Scientist: A tyrosine near the end of our target, a PglD N-terminal domain-containing protein from Bacillales, meets side chains from two strands of an 84-residue minibinder.

The target is: MGSNLLILGAGGHGRVVKETAVAVGKFDEIDFLDDESDISIGMCYDYQKFVSNYTYAFVALGSNKLRMKWVVKLMEAGFKIPTLIDPTAYISPSASIADGSIICAKTVINNNVIMEKGCIVRYVH

The starting binder is: GPPPRLIIDLPPPEDDADEDDVYELSGSVTARRPDGTVVKTVTPPPVRFRAADGYATLEFVFPGVDPDDVPFHVQLDRIEYRRR

Backbone model:
């Protein structure tokens, strides 16, 4: 088992991130920071308090602009931002997925596709 | 209800891009049954965004597909940035 993961944002996307991280199976504990949710262990603005106990962090906030801001903050604080690929996803050997990305279940990333850092692939219905 | 969709949120392609740079994001997705049969291929209109805006969103909508009836896989065939 690996280290702990801190997920910023406990909304719908955050719960998908947690499900994917559980399925990956390399994290000892997975906890949320969220400014409004009861399931969180603290507020997002307290993130620096957690860097000594959580090697990994992942931004699951809904705003695209806010997500970029927080990725920078987390990296500057010393968190590693993992790439999370659901075990049922298939990544072609000639495809490339950069760090900090999440690929949802039952997704195929076909030949020669290049996913830049921090890409989010999610299925909605 | 609304049809199922695959949503891809992507940041600008490089950290050192000028904030005024404009990108065009395009892609193609194919929905397949587990046996490989193509259900539908979707190529939405490209999306333009500025690097200063942060992440952009590309949506692949699958009208007429019932996500509850038959499991299928979504295949990302292509995702491309083009600087404008």
């Amino acid at each position: 088992m690996g280290s702990n993961l801190l997920i910023l944002g406990a909304g719908g996307h955050g719960r998908v991130v947690k499900e994917t991280a559980v399925a990956v199976g390399k994290f000892d504990e997975i906890d949320f920071l969220d400014d409004e949710s009861d399931i969180s262990i603290g507020m997002c603005y307290d993130y620096q308090k957690f860097v000594s106990n959580y090697t990994y962090a992942f931004v699951a906030l809904g705003s695209n602009k806010l997500r970029m801001k927080w990725v920078v903050k987390l990296m500057e604080a010393g968190f590693k931002i993992p790439t999370l690929i659901d075990p049922t996803a298939y990544i072609s050997p000639s495809a490339s997925i950069a760090d900090g990305s999440i690929i949802c279940a039952k997704t195929v990333i076909n030949n020669n596709v290049i996913m830049e850092k921090g890409c989010i692939v999610r299925y909605v219905h | 209800g609304p049809p199922p969709r695959l949503i891809i949120d992507l940041p600008p392609p490089e950290d050192d891009a000028d904030e005024d740079d404009v990108y065009e994001l395009s892609g193609s997705v194919t929905a397949r049954r587990p046996d490989g049969t193509v259900v539908k291929t979707v190529t939405p209109p490209p999306v333009r965004f500025r690097a200063a805006d942060g992440y952009a969103t590309l949506e692949f909508v699958f009208p007429g597909v019932d996500p509850d009836d038959v499991p299928f896989h979504v295949q990302l065939d292509r995702i491309e940035y083009r600087r404008r």

How do they fit together?

Colleague: Every structure and outcome here is a computed prediction, with no assay behind it. That tyrosine is Tyr123. The binder's first strand pairs with the target backbone from Ile120 to Val124, and its sixth strand from Lys106 to Asn110. Each step is compared with the reference, the best design so far.

Scientist: What does L25A do in the binder's second strand?

Colleague: It ranks better and becomes the reference. Neither leucine nor the smaller alanine touches the target steadily, so contacts don't explain the gain.

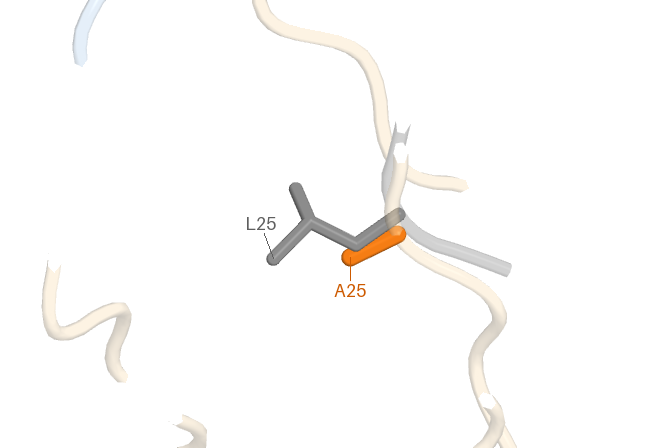
L25A, with no target residue nearby; close-ups show old side chains gray, new ones orange and target residues blue. These views use one predicted model apiece and draw its polar contacts as dashes; the text goes by what most predictions agree on, which may be fewer bonds.

Scientist: And P11T, in the loop after the first strand?

Colleague: Predicted affinity is far lower, so Pro11 stays. It rests against target Gly118 and Cys119, whereas the threonine variant cannot be placed reliably. Proline's ring may hold the loop in shape.

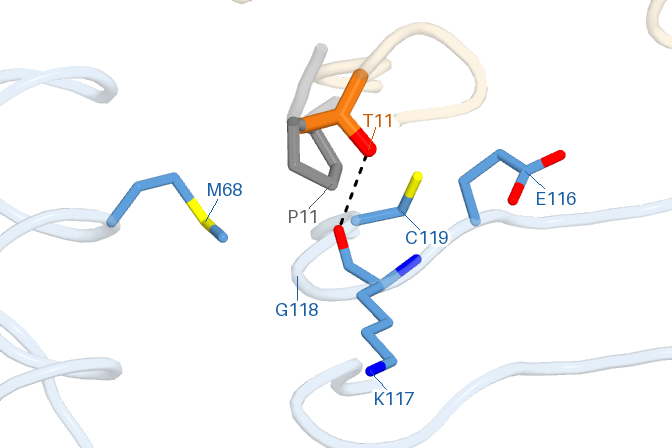
P11T beside target Lys117, Gly118 and Cys119.

Scientist: What about D15M with T57S?

Colleague: The pair is expected to enhance affinity, and both carry forward. Loop residue Asp15 has no lasting contact, but methionine reaches target helix residues Met68 and Val72. Ser57 keeps threonine's hydrogen bond to target Asn64. The added hydrophobic contact may help, though neither change is tested alone.

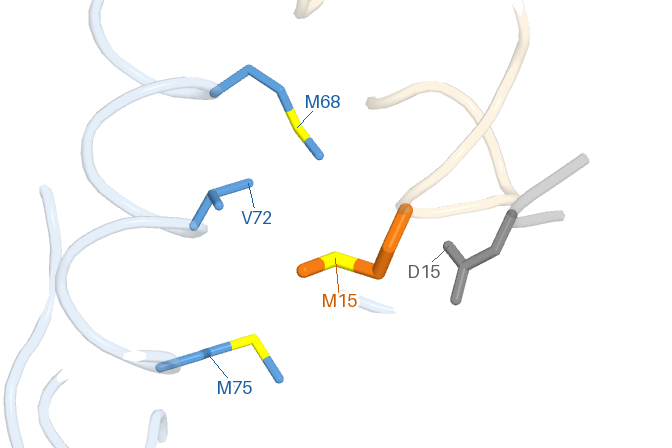
D15M beside target Met68, Val72 and Met75.

Scientist: How does P4Q fare?

Colleague: It ranks worse and is dropped. Just before the first strand, Pro4 lies against target Tyr123, which glutamine only grazes. A flexible polar chain probably suits that aromatic ring less well.

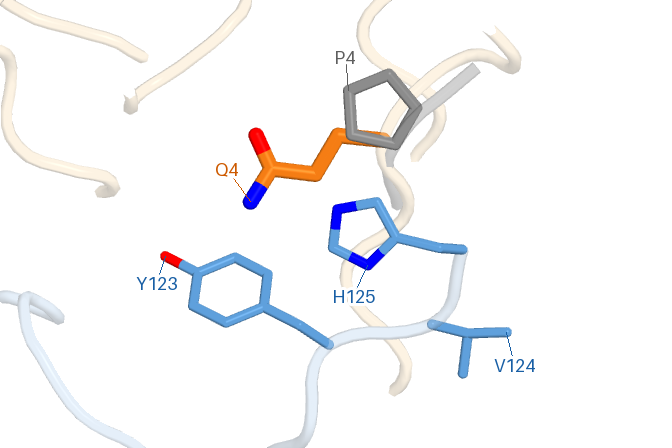
P4Q beside target Tyr123, Val124 and His125.

Scientist: What about L6V and I8V in the first strand?

Colleague: Together they rank far worse and are discarded. Leu6 and Ile8 both contact target Val121, and Leu6 also meets Tyr123. With both shortened, no dependable binding arrangement emerges, perhaps because hydrophobic packing is lost.

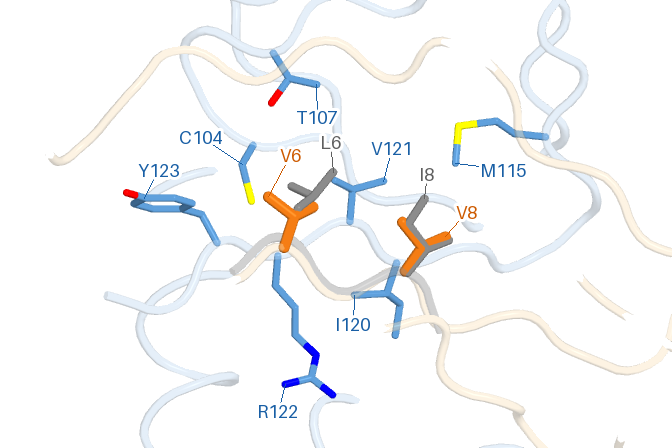
L6V and I8V near target Met115, Val121 and Tyr123.

Scientist: And L6V alone?

Colleague: It is expected to reduce affinity sharply, so Leu6 remains. Valine only brushes target Val121, Arg122 and Tyr123, and new contacts from binder Val70 and Pro71 don't compensate. Leucine's extra reach seems to matter.

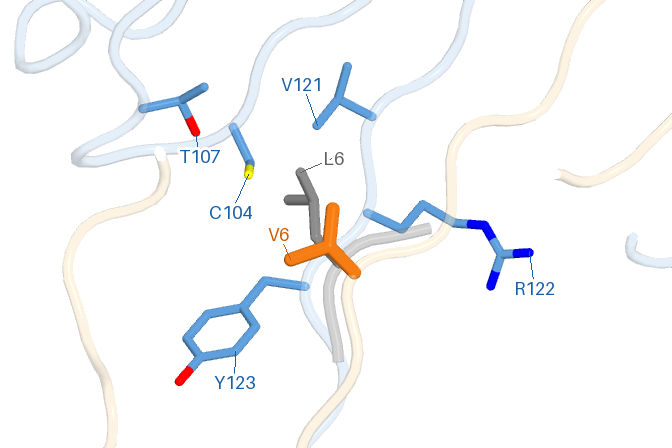
L6V near target Val121, Arg122 and Tyr123.

Scientist: What happens with L6G plus L10R?

Colleague: Predicted affinity is much lower, and neither is kept. Leu6 contacts target Val121 and Tyr123, and Leu10 contacts Cys119, but the variant has no trustworthy placement. Glycine removes a packing side chain and may loosen the strand, although this step cannot separate the changes.

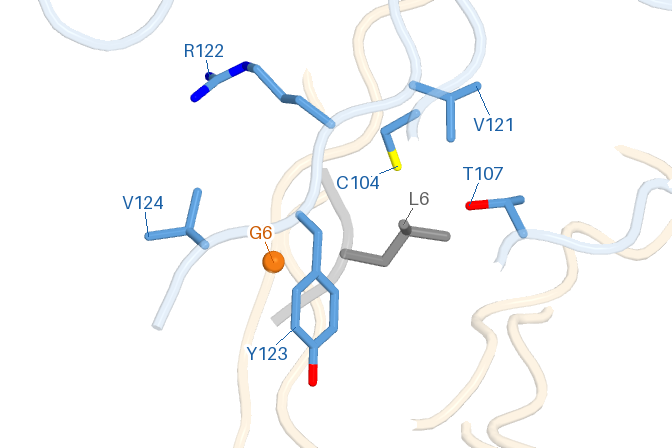
L6G laid onto the earlier design's pose, near target Val121 and Tyr123.

Scientist: What about L76F in the sixth strand?

Colleague: That ranks far worse, leaving the reference unchanged. Leu76 nestles against target Ile109, Val113 and Met115. Phenylalanine keeps the backbone hydrogen bonds but trades Val113 for Thr107 and Val121. Despite touching more residues, the bulky ring may fit poorly.

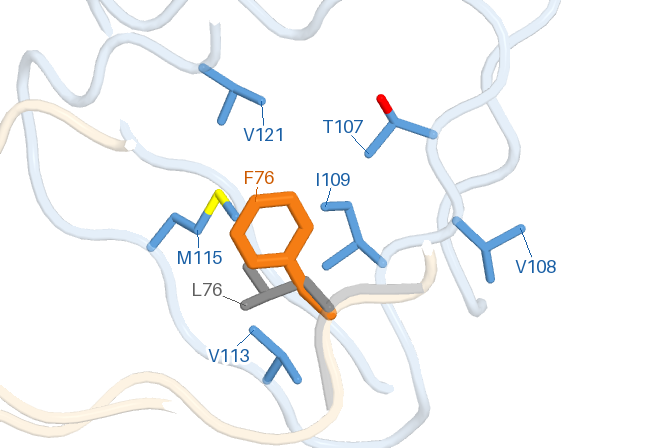
L76F among target Ile109, Val113, Met115 and Val121.

Scientist: And the loop change Y55M?

Colleague: Predicted affinity is lower, so Tyr55 stays. Methionine still meets target Asn64, Arg67, Met68 and Ile120, but loses both the packing against Gly118 and the hydrogen bond to its backbone. That suggests a role for tyrosine's hydroxyl-bearing ring.

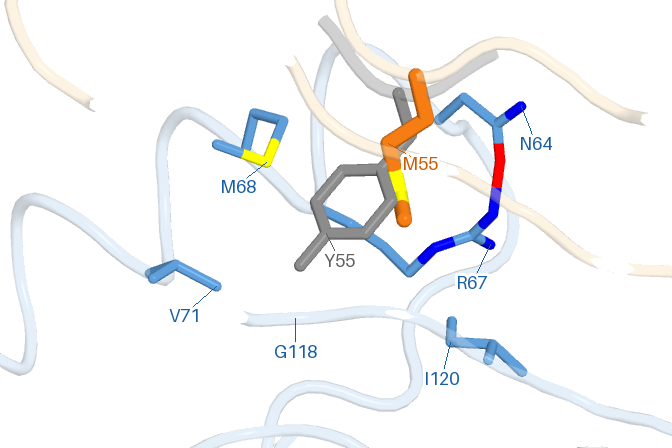
Y55M among target Asn64, Arg67, Met68 and Gly118.

Scientist: How does M15I compare?

Colleague: It ranks about level, and Met15 is retained. Isoleucine gives up target Met68 and Val72 and merely skims Met75. Methionine's packing therefore seems dispensable, which cautions against crediting it for the earlier gain.

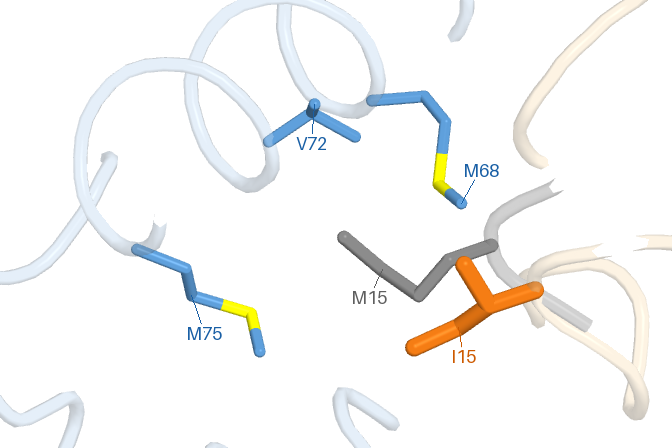
M15I beside target Met68, Val72 and Met75.

Scientist: What do V74I and L76P do together?

Colleague: They are expected to reduce affinity greatly and are set aside. Val74 and Leu76 pair with the target backbone at Lys106, Val108 and Asn110, whereas the variant finds no convincing fit. Proline lacks an amide hydrogen and could break that pairing, but isoleucine's share is unknown.

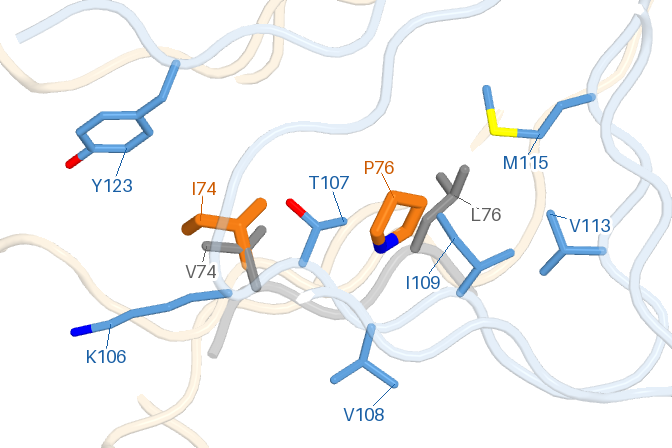
V74I and L76P near target Lys106, Val108, Ile109 and Tyr123.

Scientist: And L10R by itself?

Colleague: Predicted affinity is far higher, making this the reference. At the first strand's end, arginine keeps leucine's contact with target Cys119 and adds a salt bridge to Glu116, plausibly using both its long stem and its charged tip. Binder Asp9 also gains a salt bridge to target Arg67, and Phe72 a backbone hydrogen bond to Lys106, while binder Gln75 loses contacts. This points to L6G as the problem in the earlier pair.

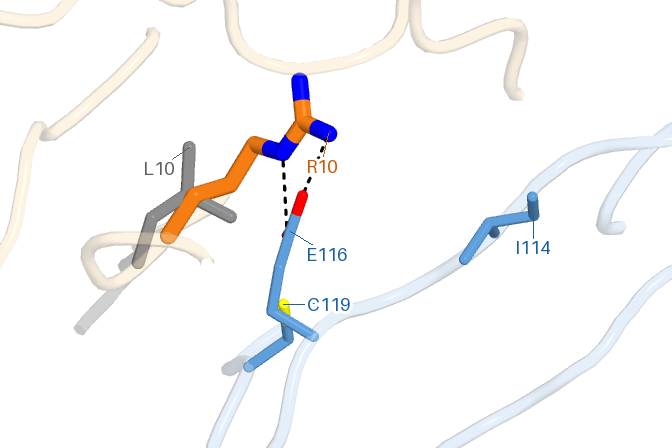
L10R beside target Ile114, Glu116 and Cys119.

Scientist: What about P67V, in a loop?

Colleague: It ranks much worse, so Pro67 remains. Proline leans on target Tyr123, while valine meets His125 instead, and binder Tyr55 loses its hold on target Gly118. Freeing this loop may shift the wider interface.

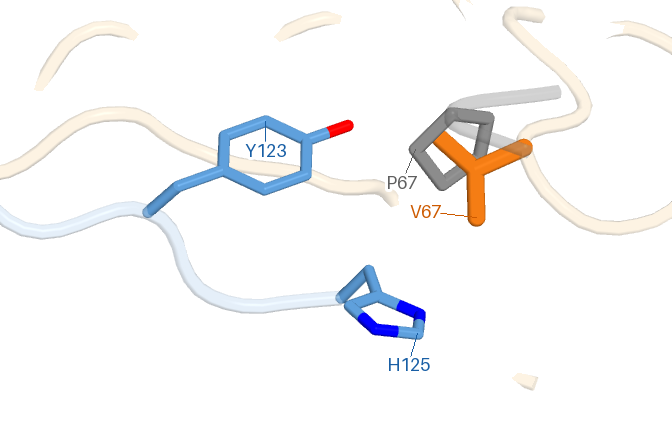
P67V near target Tyr123 and His125, with the old binder laid onto the new pose.

Scientist: And L58Q in the fifth strand?

Colleague: Predicted affinity is far lower, and the change is dropped. Neither residue contacts the target consistently, yet binder Phe72 loses backbone bonds to target Lys106 and Val108. Polar glutamine may disturb the binder's own packing.

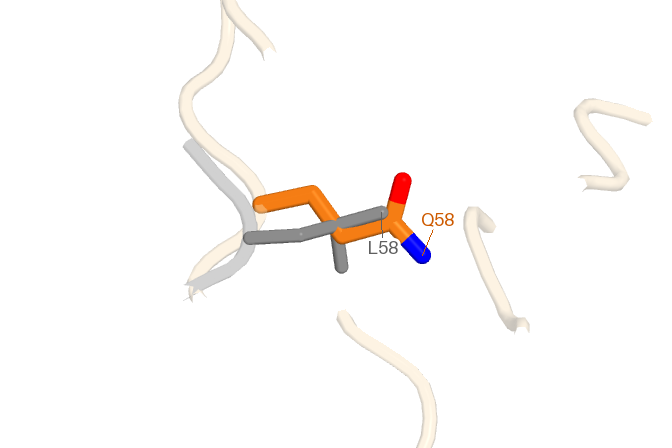
L58Q, with no target residue close enough to draw.

Scientist: How about K40L with R82I?

Colleague: The pair ranks far worse and isn't kept. These positions, in the third and seventh strands, have no stable target contact before or after. Binder Pro11 slips off target Glu116 and Cys119, but the contacts don't show why replacing these charged residues does that.

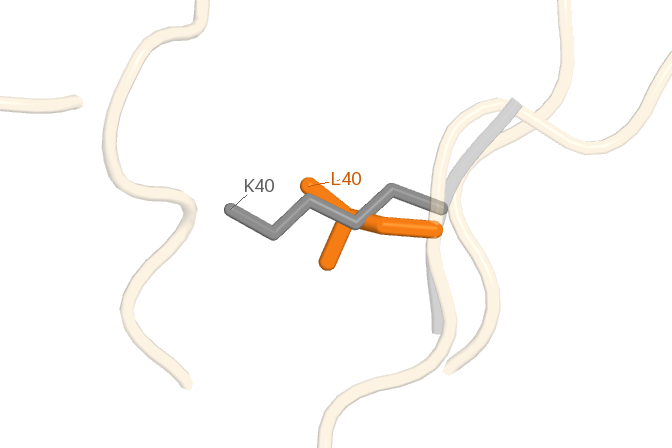
K40L, with no target residue close enough to draw.

Scientist: What does I79P do?

Colleague: It is expected to reduce affinity, so Ile79 stays. Either residue touches target Glu116 from this loop, and new contacts even appear elsewhere, leaving the loss unexplained. Proline might constrain the backbone unfavorably.

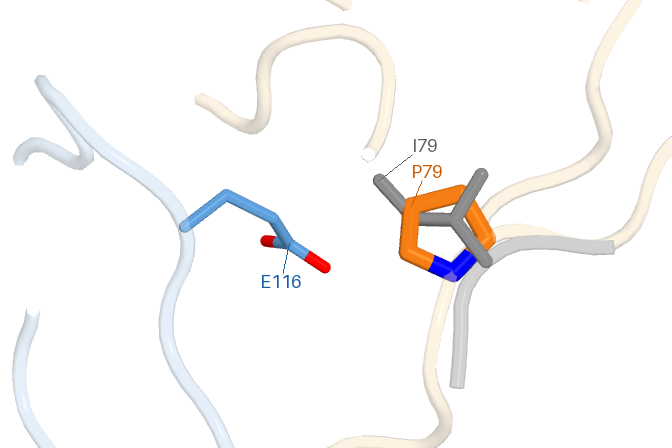
I79P beside target Glu116.

Scientist: And R82I alone?

Colleague: Predicted affinity is essentially unchanged, and the reference stands. Neither arginine nor isoleucine engages the target steadily. That implicates K40L, alone or in combination, in the earlier loss.

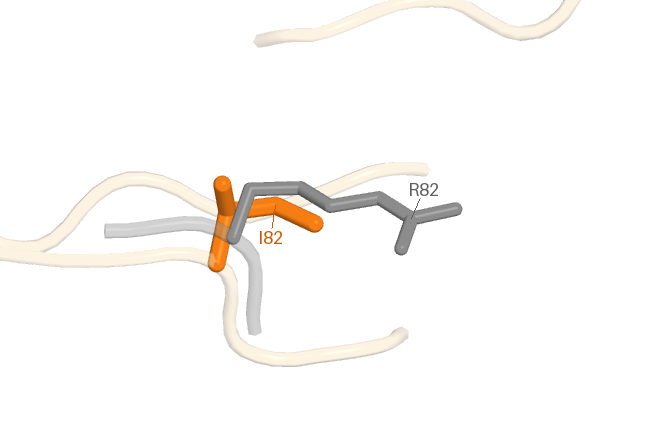
R82I, with no target residue close enough to draw.

Scientist: Which design comes out best overall?

Colleague: The one carrying L25A, D15M, T57S and L10R, which ranks far better than the start and has a confidently predicted interface.

Its sequence is: GPPPRLIIDRPPPEMDADEDDVYEASGSVTARRPDGTVVKTVTPPPVRFRAADGYASLEFVFPGVDPDDVPFHVQLDRIEYRRR

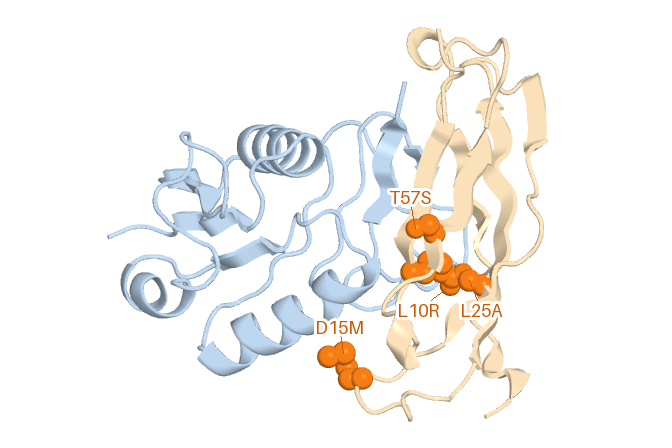
The final complex, target pale blue and binder pale orange, with side chains that differ from the start as orange spheres.

Scientist: So what does this target want from a binder?

Colleague: The predictions favor two strands paired with its backbone. In the best design, binder Arg5, Ile7 and Asp9 pair with target Val124, Arg122 and Ile120. The sixth strand has shifted, so Phe72 and Val74 now make the bonds to target Lys106, Val108 and Asn110.

They also favor well-sized hydrophobic side chains: Leu6 against target Val121 and Tyr123, Pro4 and Pro67 around that same tyrosine, Pro11 by target Cys119, and Leu76 by Val113. Polar contacts complete the fit, with Arg10 facing target Glu116, Asp9 facing Arg67 and Arg122, and Tyr55 bonding to Gly118. Binder position 15 accepts methionine or isoleucine.

Within the binder, the predictions argue against shortening Leu6, putting phenylalanine at 76, replacing Tyr55 or those prolines, and adding proline at 79 or probably 76. Even Leu58 and probably Lys40 are best kept, though neither holds the target directly.